# Substitutions in a minibinder against a glutaredoxin family protein

The target is a glutaredoxin family protein from unclassified candidate division NC10.

Target sequence: MDRHPLDARATLGLVRPCRKFFVKVGEEVFVWDRDQEEVPDEALRRHFVHADGLIRIPVLILGTTTAVRGFLPDVYAELLSSASR

Starting binder sequence: SLPVKIVPEGRPLTKKEYRELIRVLDRLIEKIKARELGEQTQLRFYLGKTPVSLIFIPPKGEPPPPDDEGPEEMEAALEIVKEAVEAALAAQ

Here is the predicted structure of the unmutated complex.
Amino acid sequence: MDRHPLDARATLGLVRPCRKFFVKVGEEVFVWDRDQEEVPDEALRRHFVHADGLIRIPVLILGTTTAVRGFLPDVYAELLSSASR
Amino acid sequence: SLPVKIVPEGRPLTKKEYRELIRVLDRLIEKIKARELGEQTQLRFYLGKTPVSLIFIPPKGEPPPPDDEGPEEMEAALEIVKEAVEAALAAQ
Repeated sequence: MDRHPLDARATLGLVRPCRKFFVKVGEEVFVWDRDQEEVPDEALRRHFVHADGLIRIPVLILGTTTAVRGFLPDVYAELLSSASR
Repeated sequence: SLPVKIVPEGRPLTKKEYRELIRVLDRLIEKIKARELGEQTQLRFYLGKTPVSLIFIPPKGEPPPPDDEGPEEMEAALEIVKEAVEAALAAQ
């Protein structure tokens, strides 16, 4: 039971274990993959946390593999379809 | 009232549990349409063997903070999750 939005530390705790990140910026999708590049905590904080220190929503997390910030319908559909197999 | 949460004990969901998750998703979608959610909601469940979390904070009749998605996007996200859960149920 949590009546407060997740703060920066809690948010990083949820997304940091993931290997791949999809981030909506305006109408564009940016993709980071730890297998291809460094993904420092500062980048995660910038994209998953508001300036006020609270989680940006929505966030979709699949195990320790993928985190998605913002609503990306094609990404949601593909990831969730793959996860069910 | 508490955030809605479906958390199996580290196992895939049964058919009954999938049906219950679908009912929960329907109820959340209706609350978003009515603008009645105002507390952070985290859905946690297994889709097949994959643990899935969806985190959102629907405002109680207030606009979302800048950079957050609005209620229409939250509703659409839940619809896609519901479709995935329905597909998983049908595959059992």

All structures and binding outcomes are predictions drawn from a modeled interface, not measurements.

## Step 1. D67E and A76F

Binder loop residue D67, which forms a salt bridge with target R56, becomes glutamate. A76, beside target F71 in the binder's second helix, becomes phenylalanine. For D67E with A76F, the predicted binding verdict is neutral, and the starting design remains the template, the best design so far. E67 keeps the salt bridge and F76 still meets F71, so the larger side chains appear to do the same jobs.

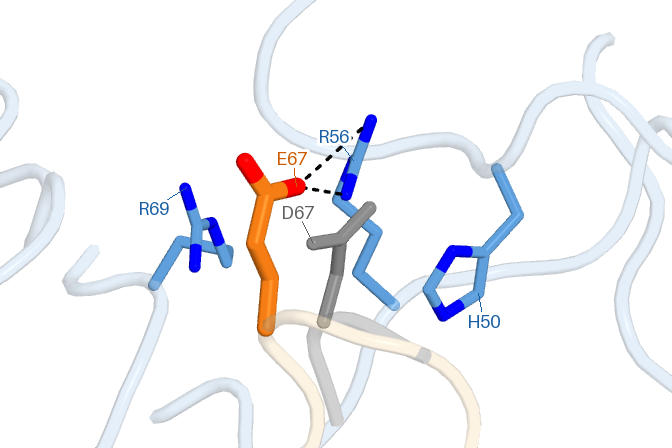
D67E with target H50, R56 and R69, showing the old side chain in gray, the new one in orange and target residues in blue. These views use one predicted model apiece and draw its polar contacts as dashes; the description keeps to bonds found in a majority of the models.

## Step 2. S53T and I80P

S53, in the binder's second strand, hydrogen-bonds backbone to backbone with target I61. I80, in its second helix, rests against target F71, P73, Y76 and A77. Under S53T and I80P, predicted affinity goes down sharply, and both are discarded. T53 keeps the backbone bond, but P80 makes no lasting contact, the binder shifts, and binder A77 leaves target Y76. Proline probably distorts the helix while removing a hydrophobic anchor, although this step does not separate the substitutions.

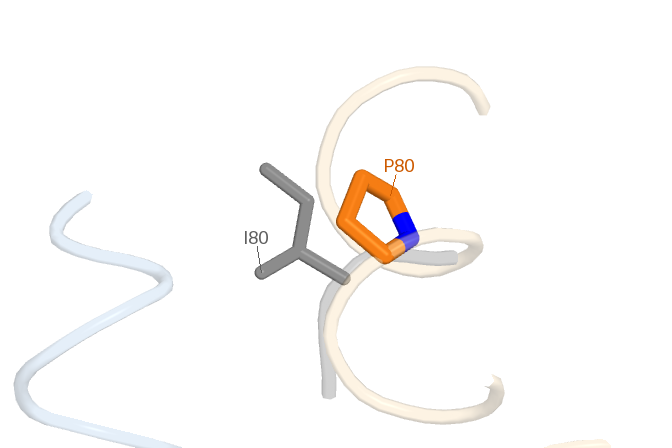
I80P, with the template superposed on the variant.

## Step 3. Q40K

Binder loop residue Q40 lies against target P5. The model output for Q40K is essentially unaltered binding, and the template stands. K40 only grazes target D2 and R3, suggesting that the added charge finds no firm partner near the target's N-terminus.

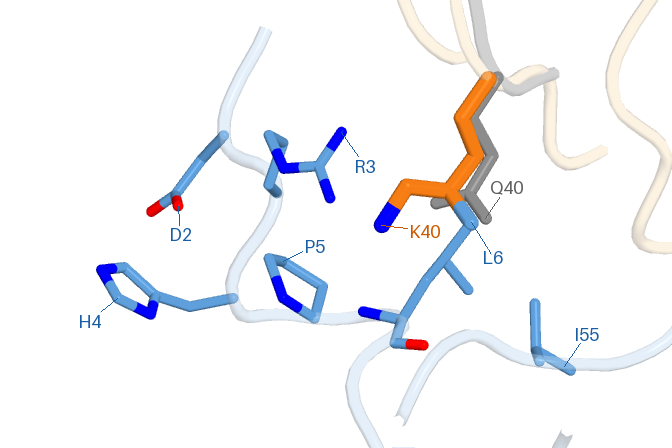
Q40K with target residues D2 through L6 and I55.

## Step 4. L54F

L54, in the binder's second strand, contacts target L60 and Y76. It is changed to phenylalanine, and the predicted outcome for binding is an improvement, so L54F enters the template. F54 retains both contacts and also reaches target P58. The larger aromatic side chain probably fills this hydrophobic patch more completely than leucine does.

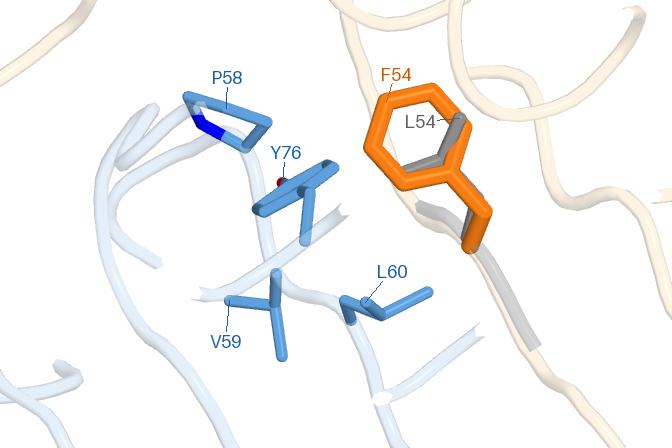
L54F with target P58, V59, L60 and Y76.

## Step 5. L2I and S53T

Binder loop residue L2 brushes target R3, while binder S53 pairs with the backbone of target I61. The L2I, S53T variant is predicted to keep the affinity of the template and is not adopted. I2 has no persistent contact, T53 preserves the pairing, and binder I55 loses its packing against target V59. A main-chain bond plausibly depends little on the choice between serine and threonine.

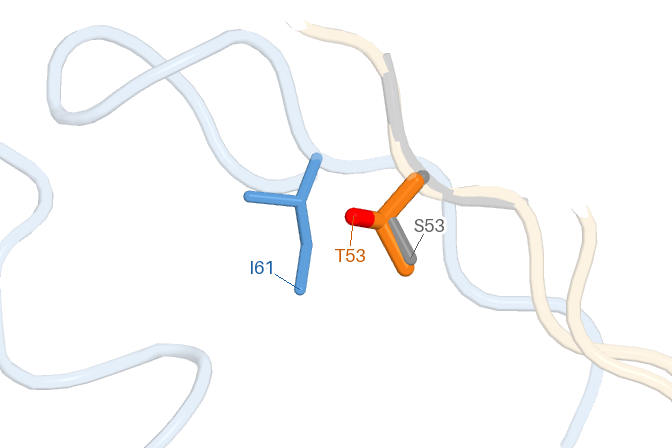
S53T with target I61.

## Step 6. Q40P and E69D

Binder Q40 touches target P5 and hydrogen-bonds to the backbone of target L6. Binder loop residue E69 forms a salt bridge with target K24, bonds to the backbones of target I57 and F71, and lies against target P58 and F71. Looking at Q40P with E69D, the computed verdict is neutral, leaving the template unchanged. P40 disengages, while D69 keeps everything except the packing against F71. The substitutions may each matter little, or their effects may cancel.

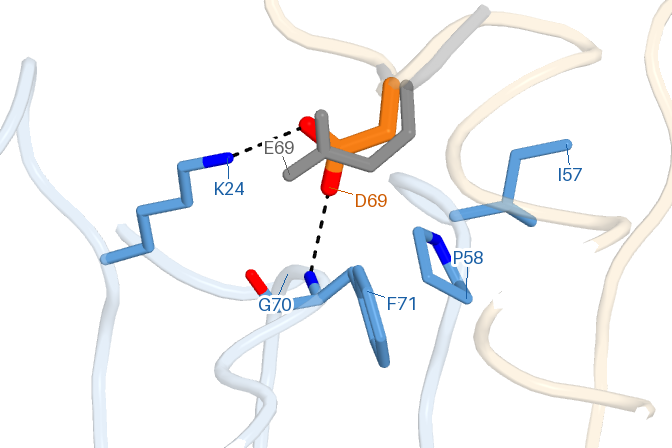
E69D with target K24, I57, P58, G70 and F71.

## Step 7. D67L

Binder D67 sits against target R56 and pairs with its positive charge. Under D67L, modeled affinity falls steeply, and the template keeps aspartate. L67 contacts target I57 instead, and the salt bridge is gone. Binder prolines P59 and P66 gain contacts, but hydrogen bonds from binder E69 to target I57 and from binder T50 to target A83 disappear. Since glutamate is tolerated in step 1, the negative charge probably helps hold this loop in place.

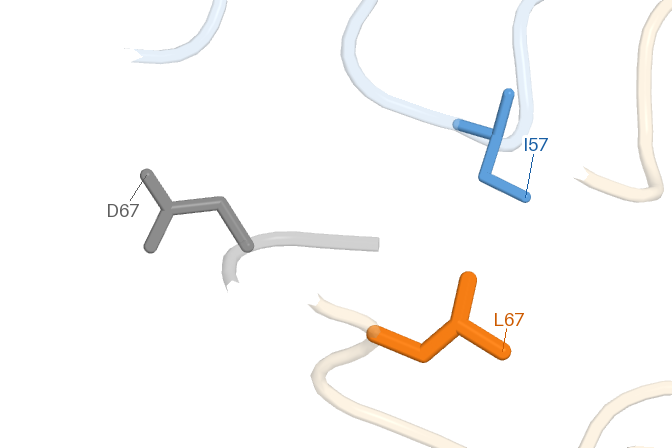
D67L with target I57, the template superposed on the variant.

## Step 8. L37G and E69D

Binder loop residue L37 has no stable target contact, whereas binder E69 engages target K24, I57, P58 and F71. The model output for L37G with E69D is improved binding, and both join the template. G37 remains off the interface. D69 keeps the salt bridge and hydrogen bonds but gives up packing against F71, and binder P65 leaves target H50. These contacts do not explain the gain. E69D also occurs in the neutral pair of step 6, but neither substitution is tested alone, so the credit belongs to the combination.

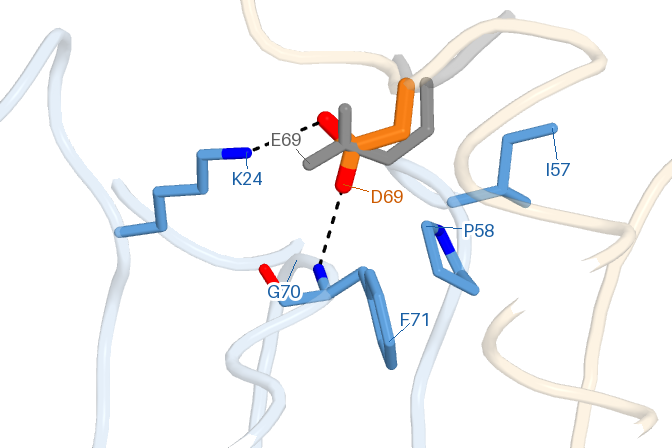
E69D alongside target K24, I57, P58, G70 and F71.

## Step 9. V81I

V81, in the binder's second helix, only just reaches target L80. With the change to isoleucine, the expected outcome for binding is no change, and valine stays. I81 is similarly marginal against L80, and binder I55 loses packing against target V59. The extra carbon seems to bury little additional surface.

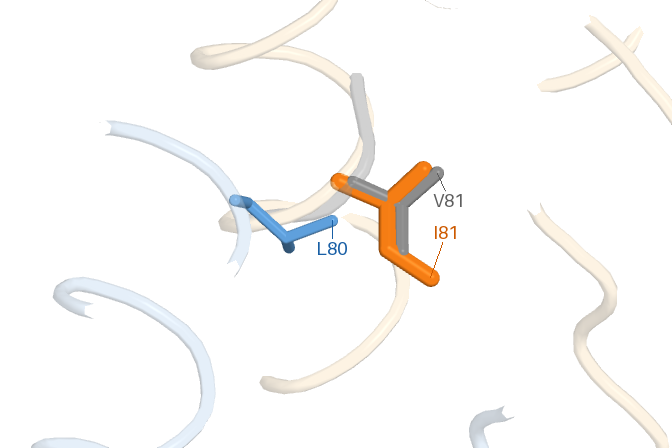
V81I with target L80.

## Step 10. A84V

Binder A84, about a helical turn further along, contacts target L80. The A84V variant is expected to match the template's affinity and is not carried forward. V84 meets the same leucine, while binder I55 loses contact with target L6. The site apparently accepts a somewhat larger nonpolar group without rewarding it.

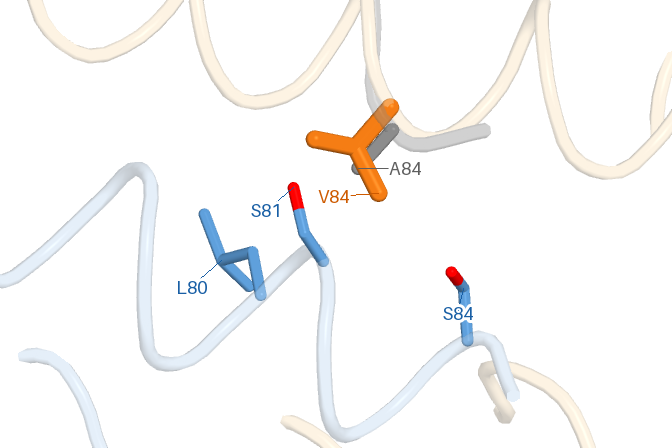
A84V with target L80, S81 and S84.

## Step 11. K5E

K5, in a loop near the binder's N-terminus, has no regular partner on the target. For K5E, the modeled binding verdict is neutral, and the template is retained. E5 also lacks a partner, although binder A88 now meets target S84. The reversed charge is probably too far from the interface to matter.

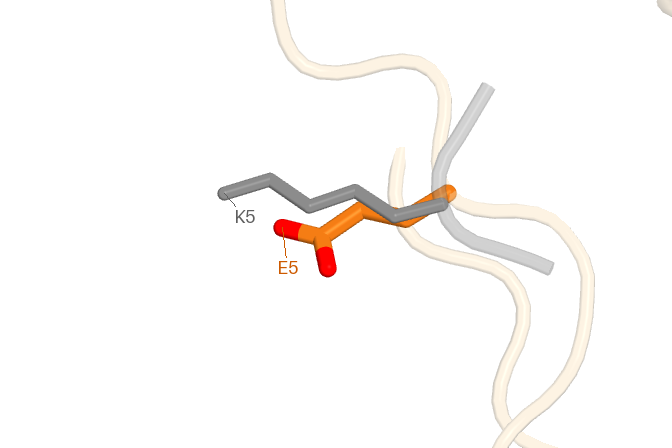
K5E, with no target residue near enough to be shown.

## Step 12. M74E

M74, in the binder's second helix, lies over target I57 and P58. Under M74E, predicted affinity goes down, so methionine is kept. E74 makes only glancing contact with target I57. New contacts from binder F54 to target V59 and from binder D68 to target R56 do not compensate. The likely cost is lost hydrophobic packing, since a carboxylate is poorly suited to covering nonpolar side chains.

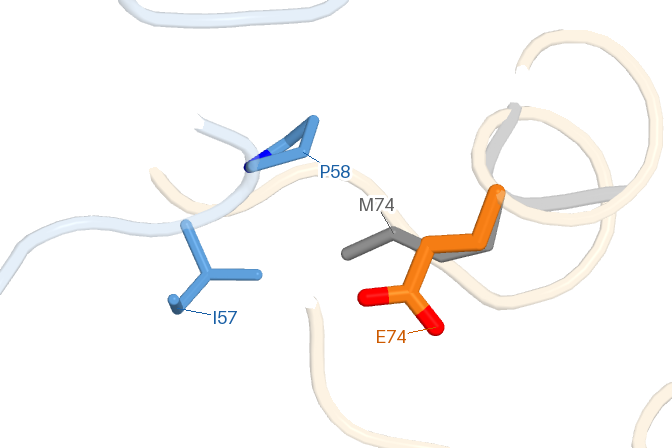
M74E with target I57 and P58.

## Step 13. F56L and V81I

F56, in the binder's second strand, lightly touches target I57 and P58, and binder V81 skims target L80. The model output for F56L with V81I is essentially unchanged binding, and neither is adopted. L56 brushes only target I57, I81 stays at the edge of L80, and binder F54 gains contact with target V59. Both substituted positions appear peripheral.

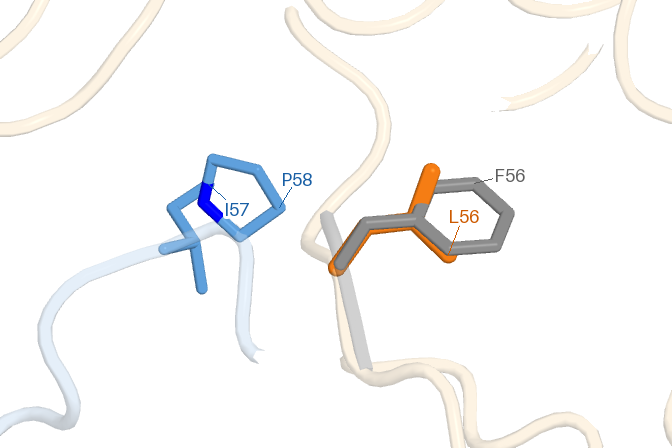
F56L with target I57 and P58.

## Step 14. E73Y and A76I

Binder E73 and A76 both contact target F71 from the second helix. They are changed to tyrosine and isoleucine, and the computed outcome for binding is a decline, so the template stands. Both new residues still meet F71, and binder D69 now rests against it too. However, D69 loses its backbone bond to target I57, and binder D68 loses packing against target H50. Added bulk around F71 may disturb the binder's neighboring acidic loop, though neither substitution can be blamed individually.

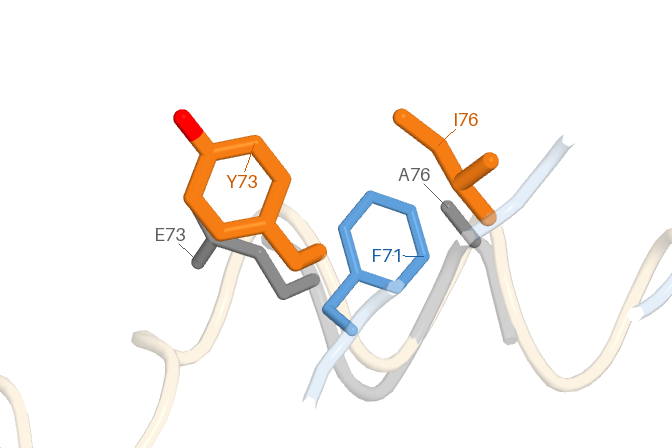
E73Y and A76I with target F71.

## Step 15. L25I and S53T

L25, in the binder's first helix, makes no sustained target contact, and binder S53 bonds to the main chain of target I61. The L25I, S53T variant is predicted to retain the template's affinity and is set aside. I25 stays off the interface and T53 maintains the bond, consistent with conservative substitutions that leave the binding surface much the same.

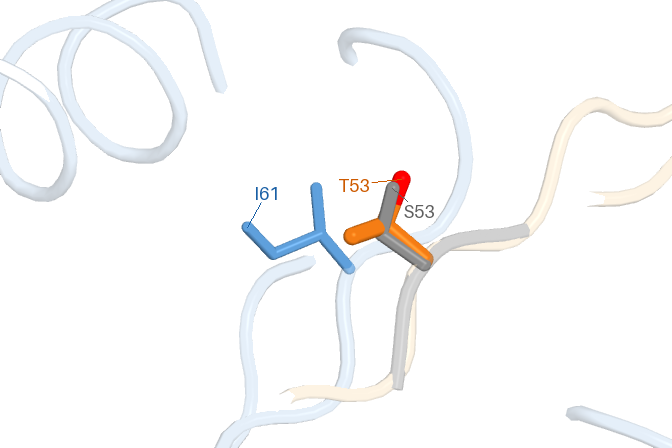
S53T beside target I61.

## Step 16. E39Y and V81L

In the template, binder loop residue E39 grazes target R3, and binder V81 grazes target L80. Looking at E39Y with V81L, the predicted verdict is neutral, and neither is kept. Y39 and L81 make fuller contact with those same partners, while binder I55 parts from target L6. Closer packing at the rim may be worth little, or may be offset by that loss.

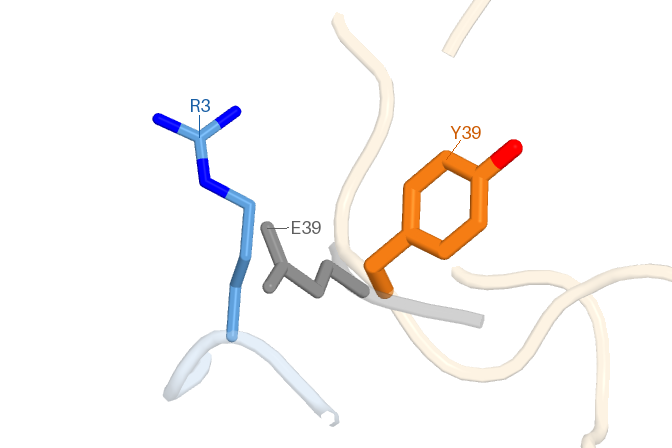
E39Y with target R3.

## Step 17. E39D and I80M

Binder E39 is in slight contact with target R3, and binder I80 lies against target F71, P73 and Y76. Under E39D and I80M, computed affinity holds steady, as does the template. D39 has no lasting contact. M80 keeps the partners of isoleucine and adds target A77, while binder L47 leaves target L80. In contrast to proline in step 2, methionine suits a helix and reaches the patch, which probably explains its tolerance.

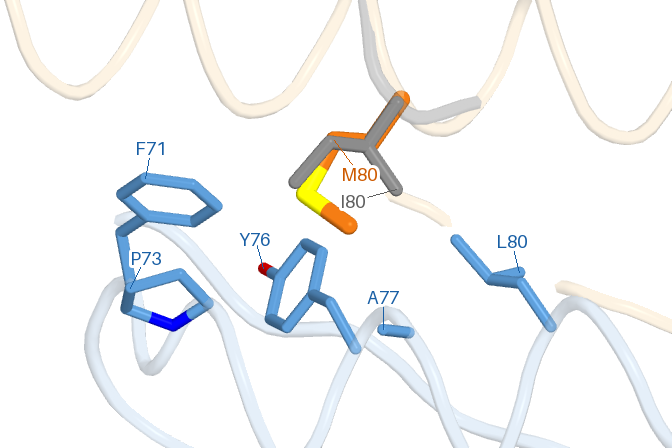
I80M with target F71, P73, Y76, A77 and L80.

## Step 18. S53T

Binder S53, the backbone partner of target I61, is now substituted alone. The model output for S53T is unaltered binding, and serine remains. T53 preserves the hydrogen bond, although binder I55 loses contact with target L6. This isolated result points to I80P as the cause of the large predicted loss in step 2.

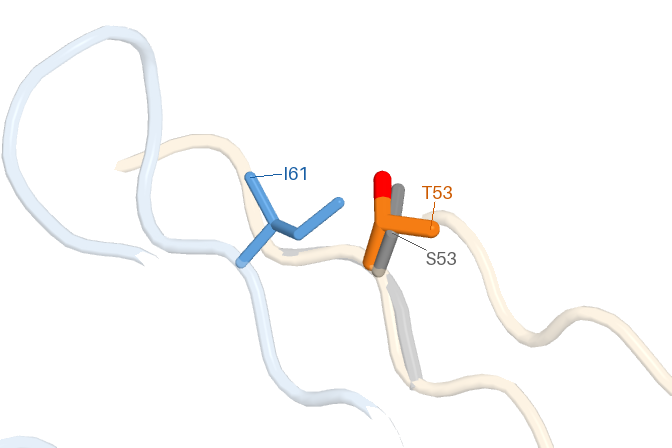
S53T shown with target I61.

## Step 19. I32V

I32, in the binder's first helix, does not consistently touch the target. It is shortened to valine, and the predicted outcome for binding is no change, leaving the template as it is. V32 is likewise off the interface, where losing a carbon probably has little effect.

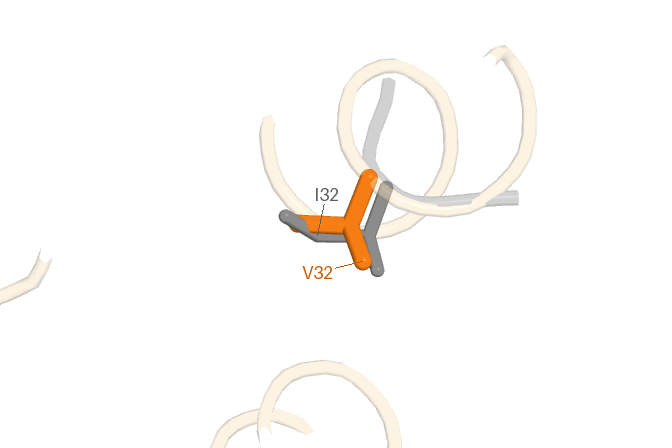
I32V, with no target residue within drawing range.

## The best design and what the predictions favor

The best design carries L37G, L54F and E69D. It is predicted to bind better than the starting design, and its interface is modeled with confidence.

Final binder sequence: SLPVKIVPEGRPLTKKEYRELIRVLDRLIEKIKAREGGEQTQLRFYLGKTPVSFIFIPPKGEPPPPDDDGPEEMEAALEIVKEAVEAALAAQ

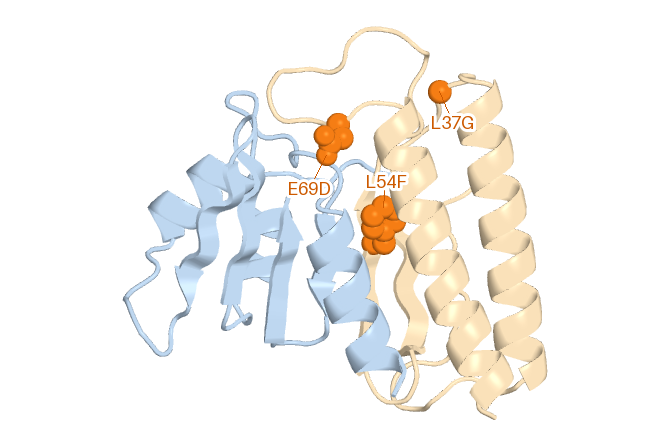
The final complex, with the target in pale blue, the binder in pale orange and side chains that differ from the start as orange spheres.

The predictions favor a binder strand whose backbone, at positions 51, 53 and 55, pairs with target G63, I61 and V59. Serine and threonine both serve at binder position 53. At position 54, phenylalanine is preferred to leucine and spans target P58, L60 and Y76.

They also favor an acidic binder loop. Position 67 accepts aspartate or glutamate opposite target R56, binder D68 hydrogen-bonds to target H50 and I57, and position 69 pairs with target K24. Aspartate at 69 is favored in combination with glycine at 37, for reasons the contacts leave open.

The binder's second helix is best served by hydrophobic side chains: methionine at 74 over target I57 and P58, and isoleucine or methionine at 80 against target F71, P73 and Y76.

The predictions argue most strongly against proline at binder position 80 and leucine in place of the acid at 67. They also disfavor glutamate at 74 and the bulky pair E73Y and A76I. Slightly larger side chains at binder positions 81 and 84 are tolerated but bring no predicted gain.